# Side-chain substitutions in a minibinder against a COQ10 START domain protein

A site built from nonpolar side chains and loop backbone poses a problem of shape: the binder must cover the hydrocarbon closely without stranding polar groups away from water. The site here, on a coenzyme Q-binding protein COQ10 START domain-containing protein from a Chloroflexota bacterium, combines a proline-bearing loop, a hydrophobic helical stretch and a few arginines. The binder has 94 residues and meets it with two helices. All structures and binding effects described here come from computation, not experiment.

Target sequence: MGAGRLGLTTYHFVTDWRFTAALQKVWSVVLDIERYPGWWKNFRRVQITRGDGKSVGSVIACEVRGSLPYSLNYALEVREAEEYRHILLRSTGDLVGTGRWEFSEAEPGIVKALYHWDVATTNPILNVVTPLAKGALARNHEQVMANGYAALRPHVES

Starting binder: SIKELLKRQIAKYEKKLAKLKKQDAKIGKKLIKVINKYNKYMKENPGIDPEKDKVAQKLAKKINKYVDELKVIGKKQHAVVDIFDALDEELAKQ

Predicted complex (target, then binder):
Amino acid sequence: MGAGRLGLTTYHFVTDWRFTAALQKVWSVVLDIERYPGWWKNFRRVQITRGDGKSVGSVIACEVRGSLPYSLNYALEVREAEEYRHILLRSTGDLVGTGRWEFSEAEPGIVKALYHWDVATTNPILNVVTPLAKGALARNHEQVMANGYAALRPHVES
Amino acid sequence: SIKELLKRQIAKYEKKLAKLKKQDAKIGKKLIKVINKYNKYMKENPGIDPEKDKVAQKLAKKINKYVDELKVIGKKQHAVVDIFDALDEELAKQ
């Protein structure tokens, strides 16, 4: 699909999460996607629709909401998975593109979880061309990721 | 000729796409206005629960209505682009 022909806006986000925690613990919680609605409240609904949600070929349907009263609905397909190292996701639906988690030990006892989110939106609220509307996806994503970090940090840093 | 037929079809779908983009812009302007009203209301009423407040919910329903209308237009745009890509591919073979 030619995003330029449709006039779609593309976004490239990188989020760097740091934890004083065991890598295995952080990986396990981040990959336990079915539990997201219980602690990452921006994820309103998460449903594994194919596979186990962790293995290549798994598909996960997500409903995510930020500060506006509208949900983004997209499906994530696991394209690559290397335990304790990375997972590559392909997104379709309201956000089309890729997500990539990378995990490493940045320093002894410090886990780095890096998330790349590279998407174009088919969602009309995010396609409206004005400064207010154009920044809405960026602010929404930043809020979602900040909420996730705040919720996850005390859980894994014990 | 086959080339002439394909070029006419491409022009037809370009015109259809332009009309859909115009419809998208019209509804998009309405959506922006309601989003601005929603944000103003929330700023003027800090502390309310937007999921329980009647005014916030009424504005949210309007936002979702326009978003749904734009999704329909977007699906039509996707379908037109798919046809256009197929026609371009066929023209390139000629």

Each round modifies the working design, the best so far, and is compared with it. Substituted positions always belong to the binder.

## Histidine in place of Asn64 and Leu70

Asn64 hydrogen-bonds to the backbone of target Pro69, and Leu70 packs against target Pro124. With histidine at both positions, predicted affinity falls. The complex cannot be modelled reliably, so neither substitution can be singled out, and the starting design stays.

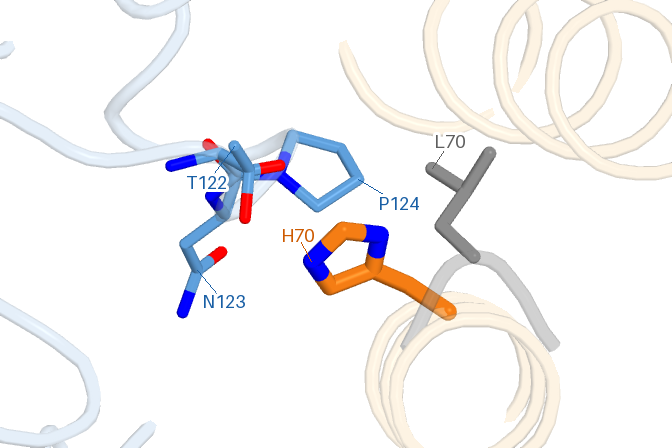
Histidine in place of binder Leu70 near target Thr122, Asn123 and Pro124, with the old side chain gray, the new one orange and target residues blue. In every panel, a dashed line is a polar contact in that particular model; the text counts only contacts that most of the models share.

## Aspartate in place of Glu14, tryptophan in place of Tyr38

Glu14 has no persistent contact with the target, while Tyr38 rests on target Pro69. The pair is predicted to strengthen binding and enters the working design. Trp38 keeps the proline contact and adds a hydrogen bond to the backbone of target Ser67, and binder Gln77 now reaches target Leu6. Asp14 makes no lasting contact, so the indole, with its broad face and NH donor, is the likelier cause, although it is not tested alone.

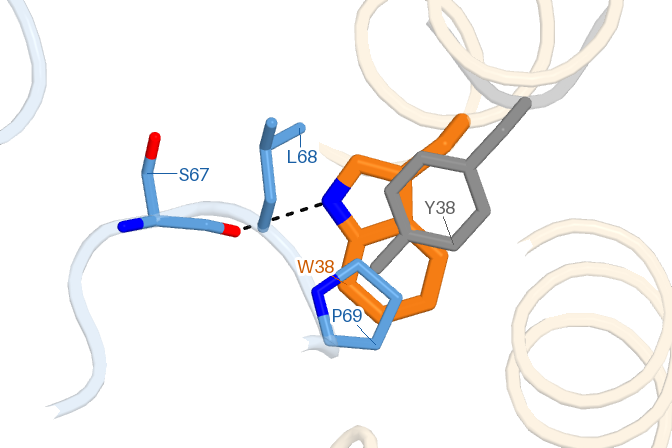
Tryptophan in place of binder Tyr38, with target Ser67, Leu68 and Pro69.

## Leucine in place of Val67

Val67, on the second helix, touches target Ile125. Lengthening it to leucine leaves predicted affinity about level. Leu67 reaches target Tyr70 as well, but this brings no evident gain, and valine stays.

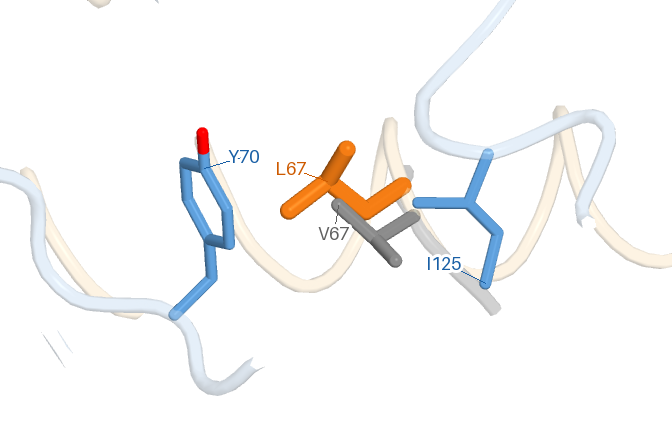
Leucine in place of binder Val67, with target Tyr70 and Ile125.

## Leucine in place of Val67, glycine in place of Leu70

These neighbors on the helix face contact target Ile125 and Pro124, respectively. Predicted binding is stronger, and both substitutions are carried forward. Gly70 only grazes the target, but Leu67 packs against target Tyr70 and Leu126 and forms a backbone hydrogen bond with target Asn123. Binder Asp24 and Ile27 also engage target Ile125. Since Leu67 alone is neutral, glycine makes the difference in this setting, probably by letting the target settle closer.

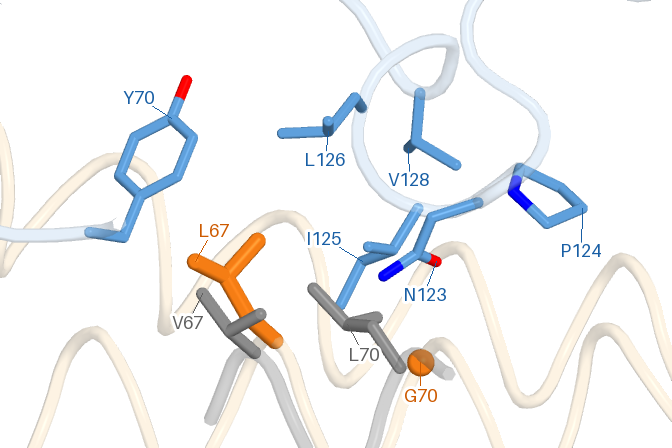
Leucine and glycine in place of binder Val67 and Leu70, with target Tyr70, Asn123, Pro124, Ile125, Leu126 and Val128.

## Glutamate in place of Asp24, leucine in place of Gly70

Asp24 hydrogen-bonds to the backbone of target Ile125 and packs against that residue and target Val128; Gly70 skims target residues 123–125. The combination is computed to be unfavorable and is dropped. Glu24 hardly reaches the target. Binder Leu70 and Leu67 touch target Ile125, but Ile27 loses it, and the Leu67 backbone bond disappears. Crowding at position 70 is plausible, though glutamate may contribute.

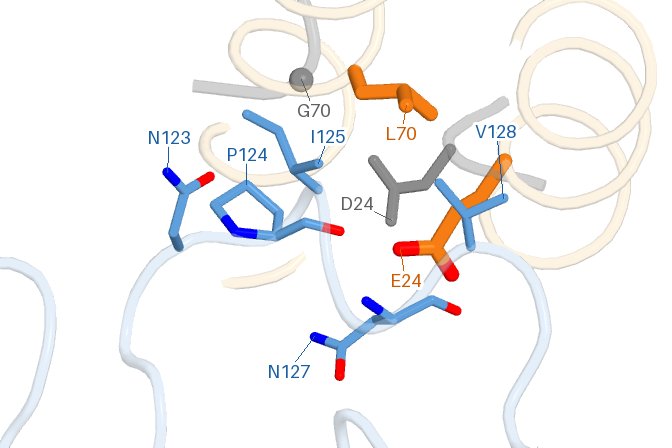
Glutamate and leucine in place of binder Asp24 and Gly70, with target Asn123, Pro124, Ile125, Asn127 and Val128.

## Aspartate in place of Glu51

Glu51, in a binder loop, forms a salt bridge with target Arg44. Shortening it has essentially no predicted effect. Asp51 pairs with target Arg65 instead, so one ion pair apparently replaces another. Glutamate remains.

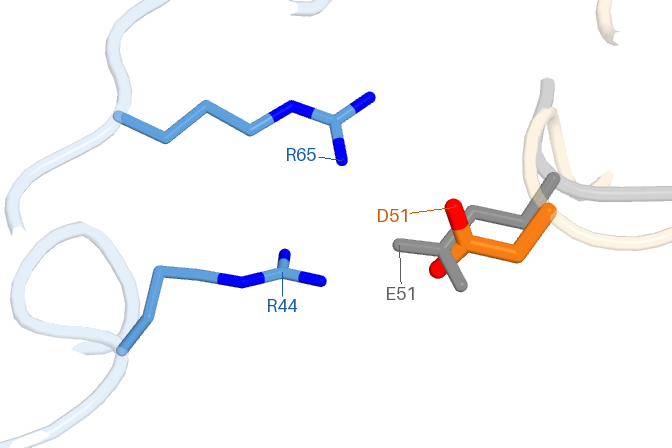
Aspartate in place of binder Glu51, with target Arg44 and Arg65.

## Methionine in place of Trp38

Trp38 covers target Pro69 and hydrogen-bonds to the backbone of target Ser67. With methionine, predicted affinity falls sharply, so tryptophan stays. Met38 holds no consistent contact. A flexible thioether offers neither a flat face for the proline nor a hydrogen-bond donor, which probably explains the loss.

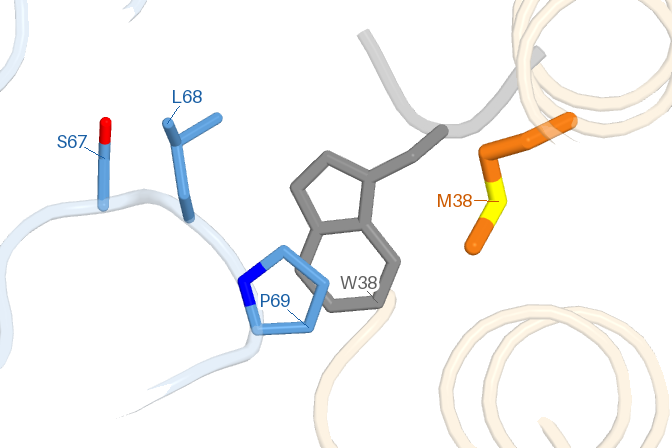
Methionine in place of binder Trp38, with target Ser67, Leu68 and Pro69.

## Phenylalanine in place of Leu17

Leu17, on the first helix, lies against target Arg5. Predicted binding is much the same with phenylalanine, which is not adopted. The ring shifts to target Leu6, while binder Lys21 and Asp24 lose their hydrogen bonds to the target backbone and Lys71 leaves target Asn123. New packing may offset these losses.

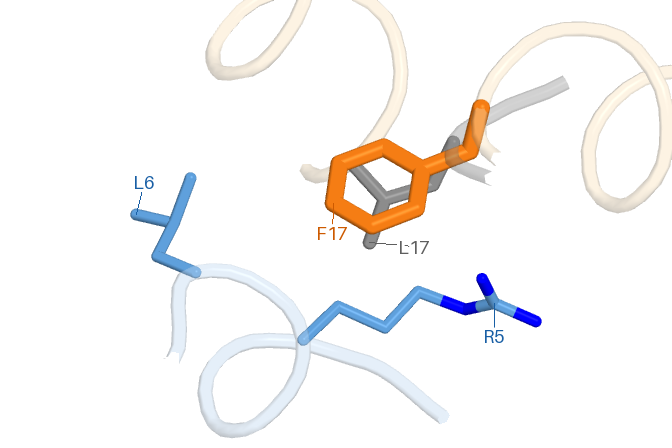
Phenylalanine in place of binder Leu17, with target Arg5 and Leu6.

## Valine in place of Ile35

Ile35 packs against target Leu68. Trimming it to valine is computed to be neutral, and isoleucine stays. Val35 keeps the contact, suggesting that the extra carbon is dispensable.

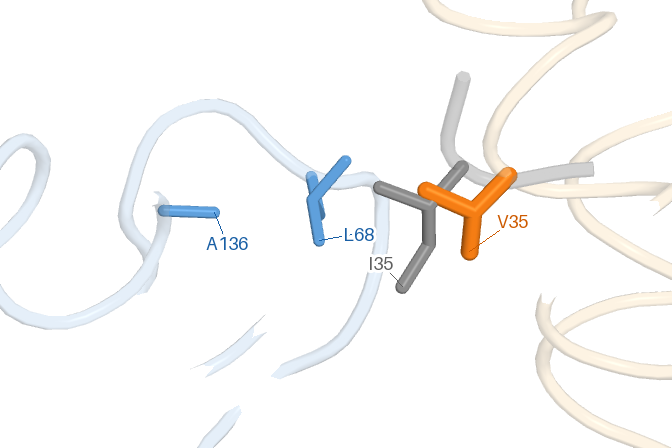
Valine in place of binder Ile35, with target Leu68 and Ala136.

## Threonine in place of Gly70

Gly70 makes only glancing contact with target Asn123, Pro124 and Ile125. Threonine is predicted to weaken binding and is discarded. It hydrogen-bonds to target Asn123 and touches Ile125, but binder Ile27 loses its packing, and Leu67 and Lys71 lose their contacts with that asparagine. The new side chain seems to displace more than it supplies.

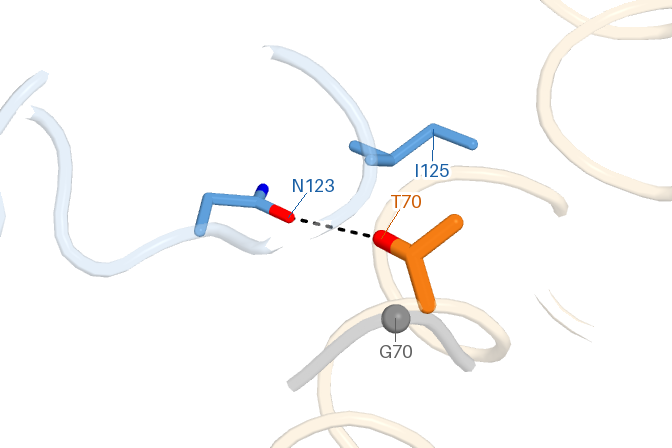
Threonine in place of binder Gly70, with target Asn123 and Ile125.

## Tyrosine in place of Gly28 and Ile35

Gly28 brushes target Ile125, and Ile35 contacts target Leu68. The predicted effect of the two tyrosines is strongly negative, and neither is kept. Yet both engage the target: Tyr28 packs against Ile125, Val128, Thr130 and Ala133 and hydrogen-bonds to Thr130, while Tyr35 packs against Leu68, Leu132 and Ala136 and hydrogen-bonds to Arg139. Binder Trp38, however, loses its hydrogen bond. The added bulk may force a poorer fit, though the two rings cannot be judged separately.

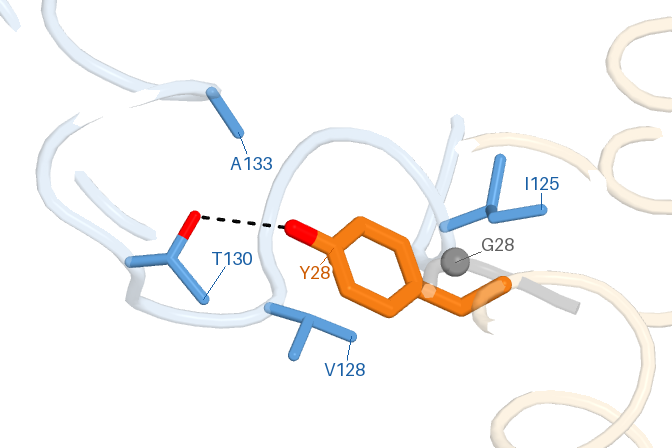
Tyrosine in place of binder Gly28, with target Ile125, Val128, Thr130 and Ala133.

## Tyrosine in place of Ile63, serine in place of Gly70

Ile63 sits against target Pro69, and Gly70 lightly touches target residues 123–125. Predicted binding is far weaker, and the working design stands. No dependable arrangement of the complex emerges, so contacts cannot explain the loss or divide it between the substitutions.

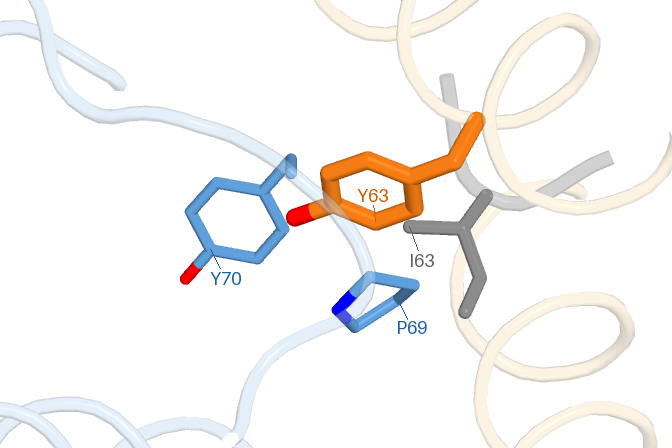
Tyrosine in place of binder Ile63, with target Pro69 and Tyr70.

## Glutamate in place of Leu17

Leu17 packs against target Arg5. With an acid here, predicted affinity hardly moves, and leucine is retained. Glu17 forms no salt bridge and scarcely meets the arginine; binder Lys21 loses its hydrogen bond, and Lys71 its contact with target Asn123. Position 17 appears to tolerate quite different chemistries.

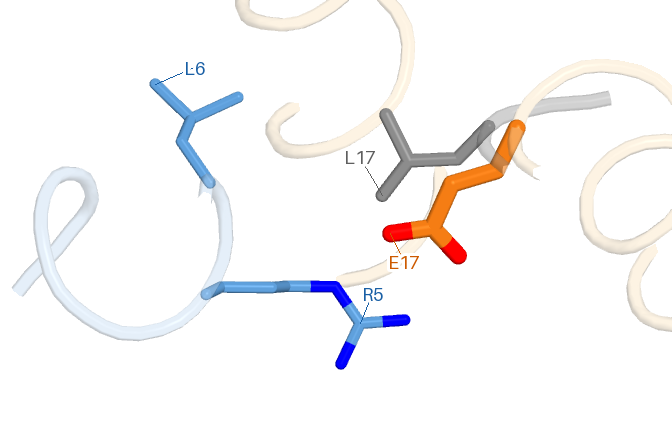
Glutamate in place of binder Leu17, with target Arg5 and Leu6.

## Alanine in place of Asp24

Asp24 contacts target Ile125 and Val128 and hydrogen-bonds to the Ile125 backbone. Predicted affinity rises, and alanine joins the working design. Ala24 packs against target Pro124 and Ile125. Binder Leu67 gains target Ile125 and Ile73 gains target Pro124, although Lys71 leaves target Asn123. Stripping water from a carboxylate on this nonpolar surface probably costs more than its hydrogen bond repays.

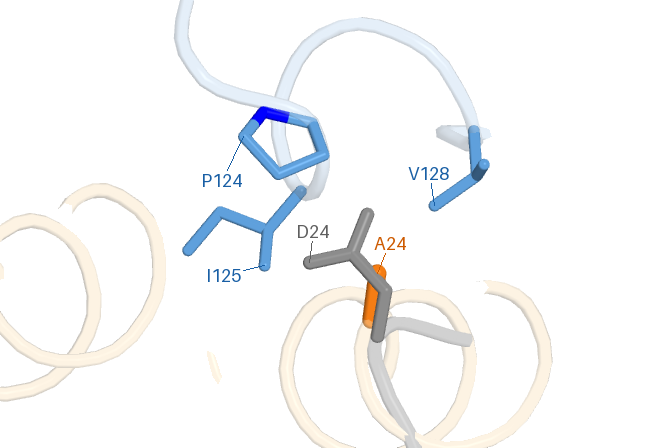
Alanine in place of binder Asp24, with target Pro124, Ile125 and Val128.

## Leucine in place of Gly70

Gly70 still only skirts target residues 123–125. Restoring leucine, this time alone, is computed to be strongly unfavorable, so glycine stays. Leu70 touches target Ile125, but binder Ala24, Ile27 and Leu67 lose target Pro124, Ile125 and Leu126, respectively. As with threonine, the side chain seems to act as a wedge.

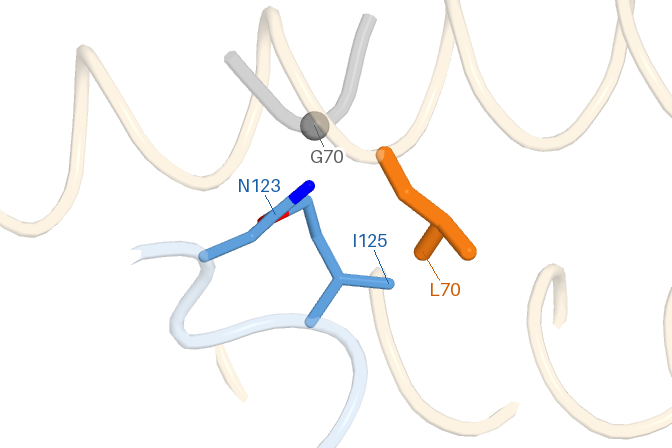
Leucine in place of binder Gly70, with target Asn123 and Ile125.

## Phenylalanine in place of Leu31

Leu31, on the first helix, packs against target Ile125. The predicted effect is positive, and phenylalanine is carried forward. Phe31 spans target Ile125 and Leu126, plausibly burying more nonpolar surface without disturbing its neighbors.

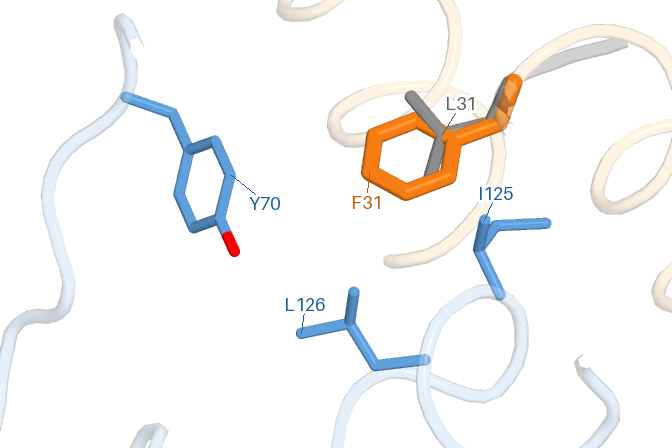
Phenylalanine in place of binder Leu31, with target Tyr70, Ile125 and Leu126.

## Valine in place of Ile27, alanine in place of Glu89

Ile27 touches target Ile125, whereas Glu89 has no sustained target contact. Together the substitutions leave predicted binding essentially unchanged and are not kept. Val27 preserves the contact and Ala89 makes none, consistent with an unaltered interface.

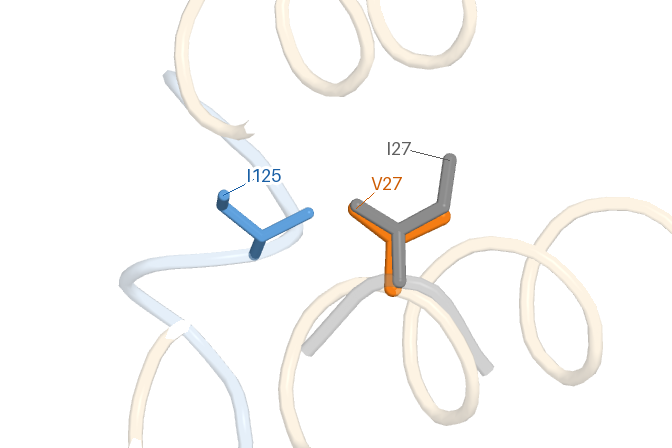
Valine in place of binder Ile27, with target Ile125.

## What the target asks of a binder

The best design carries Asp14, Ala24, Phe31, Trp38, Leu67 and Gly70. Its predicted binding is far stronger than at the start, and its interface is modelled with confidence.

Final binder: SIKELLKRQIAKYDKKLAKLKKQAAKIGKKFIKVINKWNKYMKENPGIDPEKDKVAQKLAKKINKYLDEGKVIGKKQHAVVDIFDALDEELAKQ

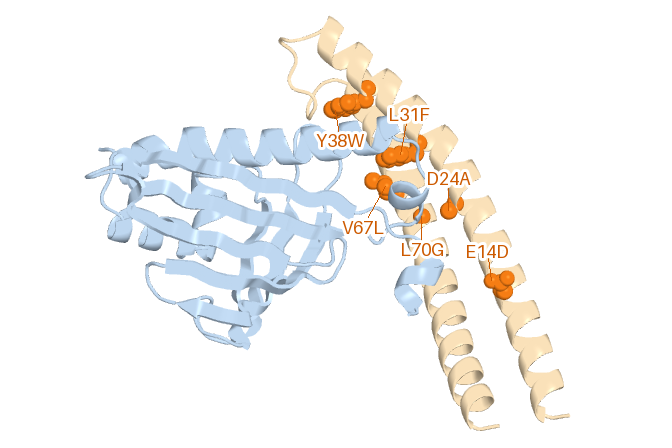
The final complex, with the target pale blue, the binder pale orange and side chains that differ from the start as orange spheres.

The predictions favor a close nonpolar fit around target Pro124, Ile125 and Leu126. Binder Phe31, Leu67, Ile27 and Ile73 supply the packing, with small, uncharged alanine at position 24 and glycine at 70 to leave room.

At target Pro69, they favor a broad aromatic at binder position 38. Tryptophan does best, although its hydrogen bond is not evident in the final model. Binder Ala60, Ile63 and Asn64 also hold this proline, and either isoleucine or valine at 35 covers target Leu68.

The edges appear more permissive. Either acid at binder position 51 finds an arginine, and position 17 accepts varied side chains. Binder Lys21, Val81, Phe84 and Asp88 engage target Arg5, but their individual worth is untested.

The predictions argue against a side chain at binder position 70, an acid at 24, methionine at 38 and paired tyrosines at 28 and 35. Added contacts appear to help only when the surrounding fit survives.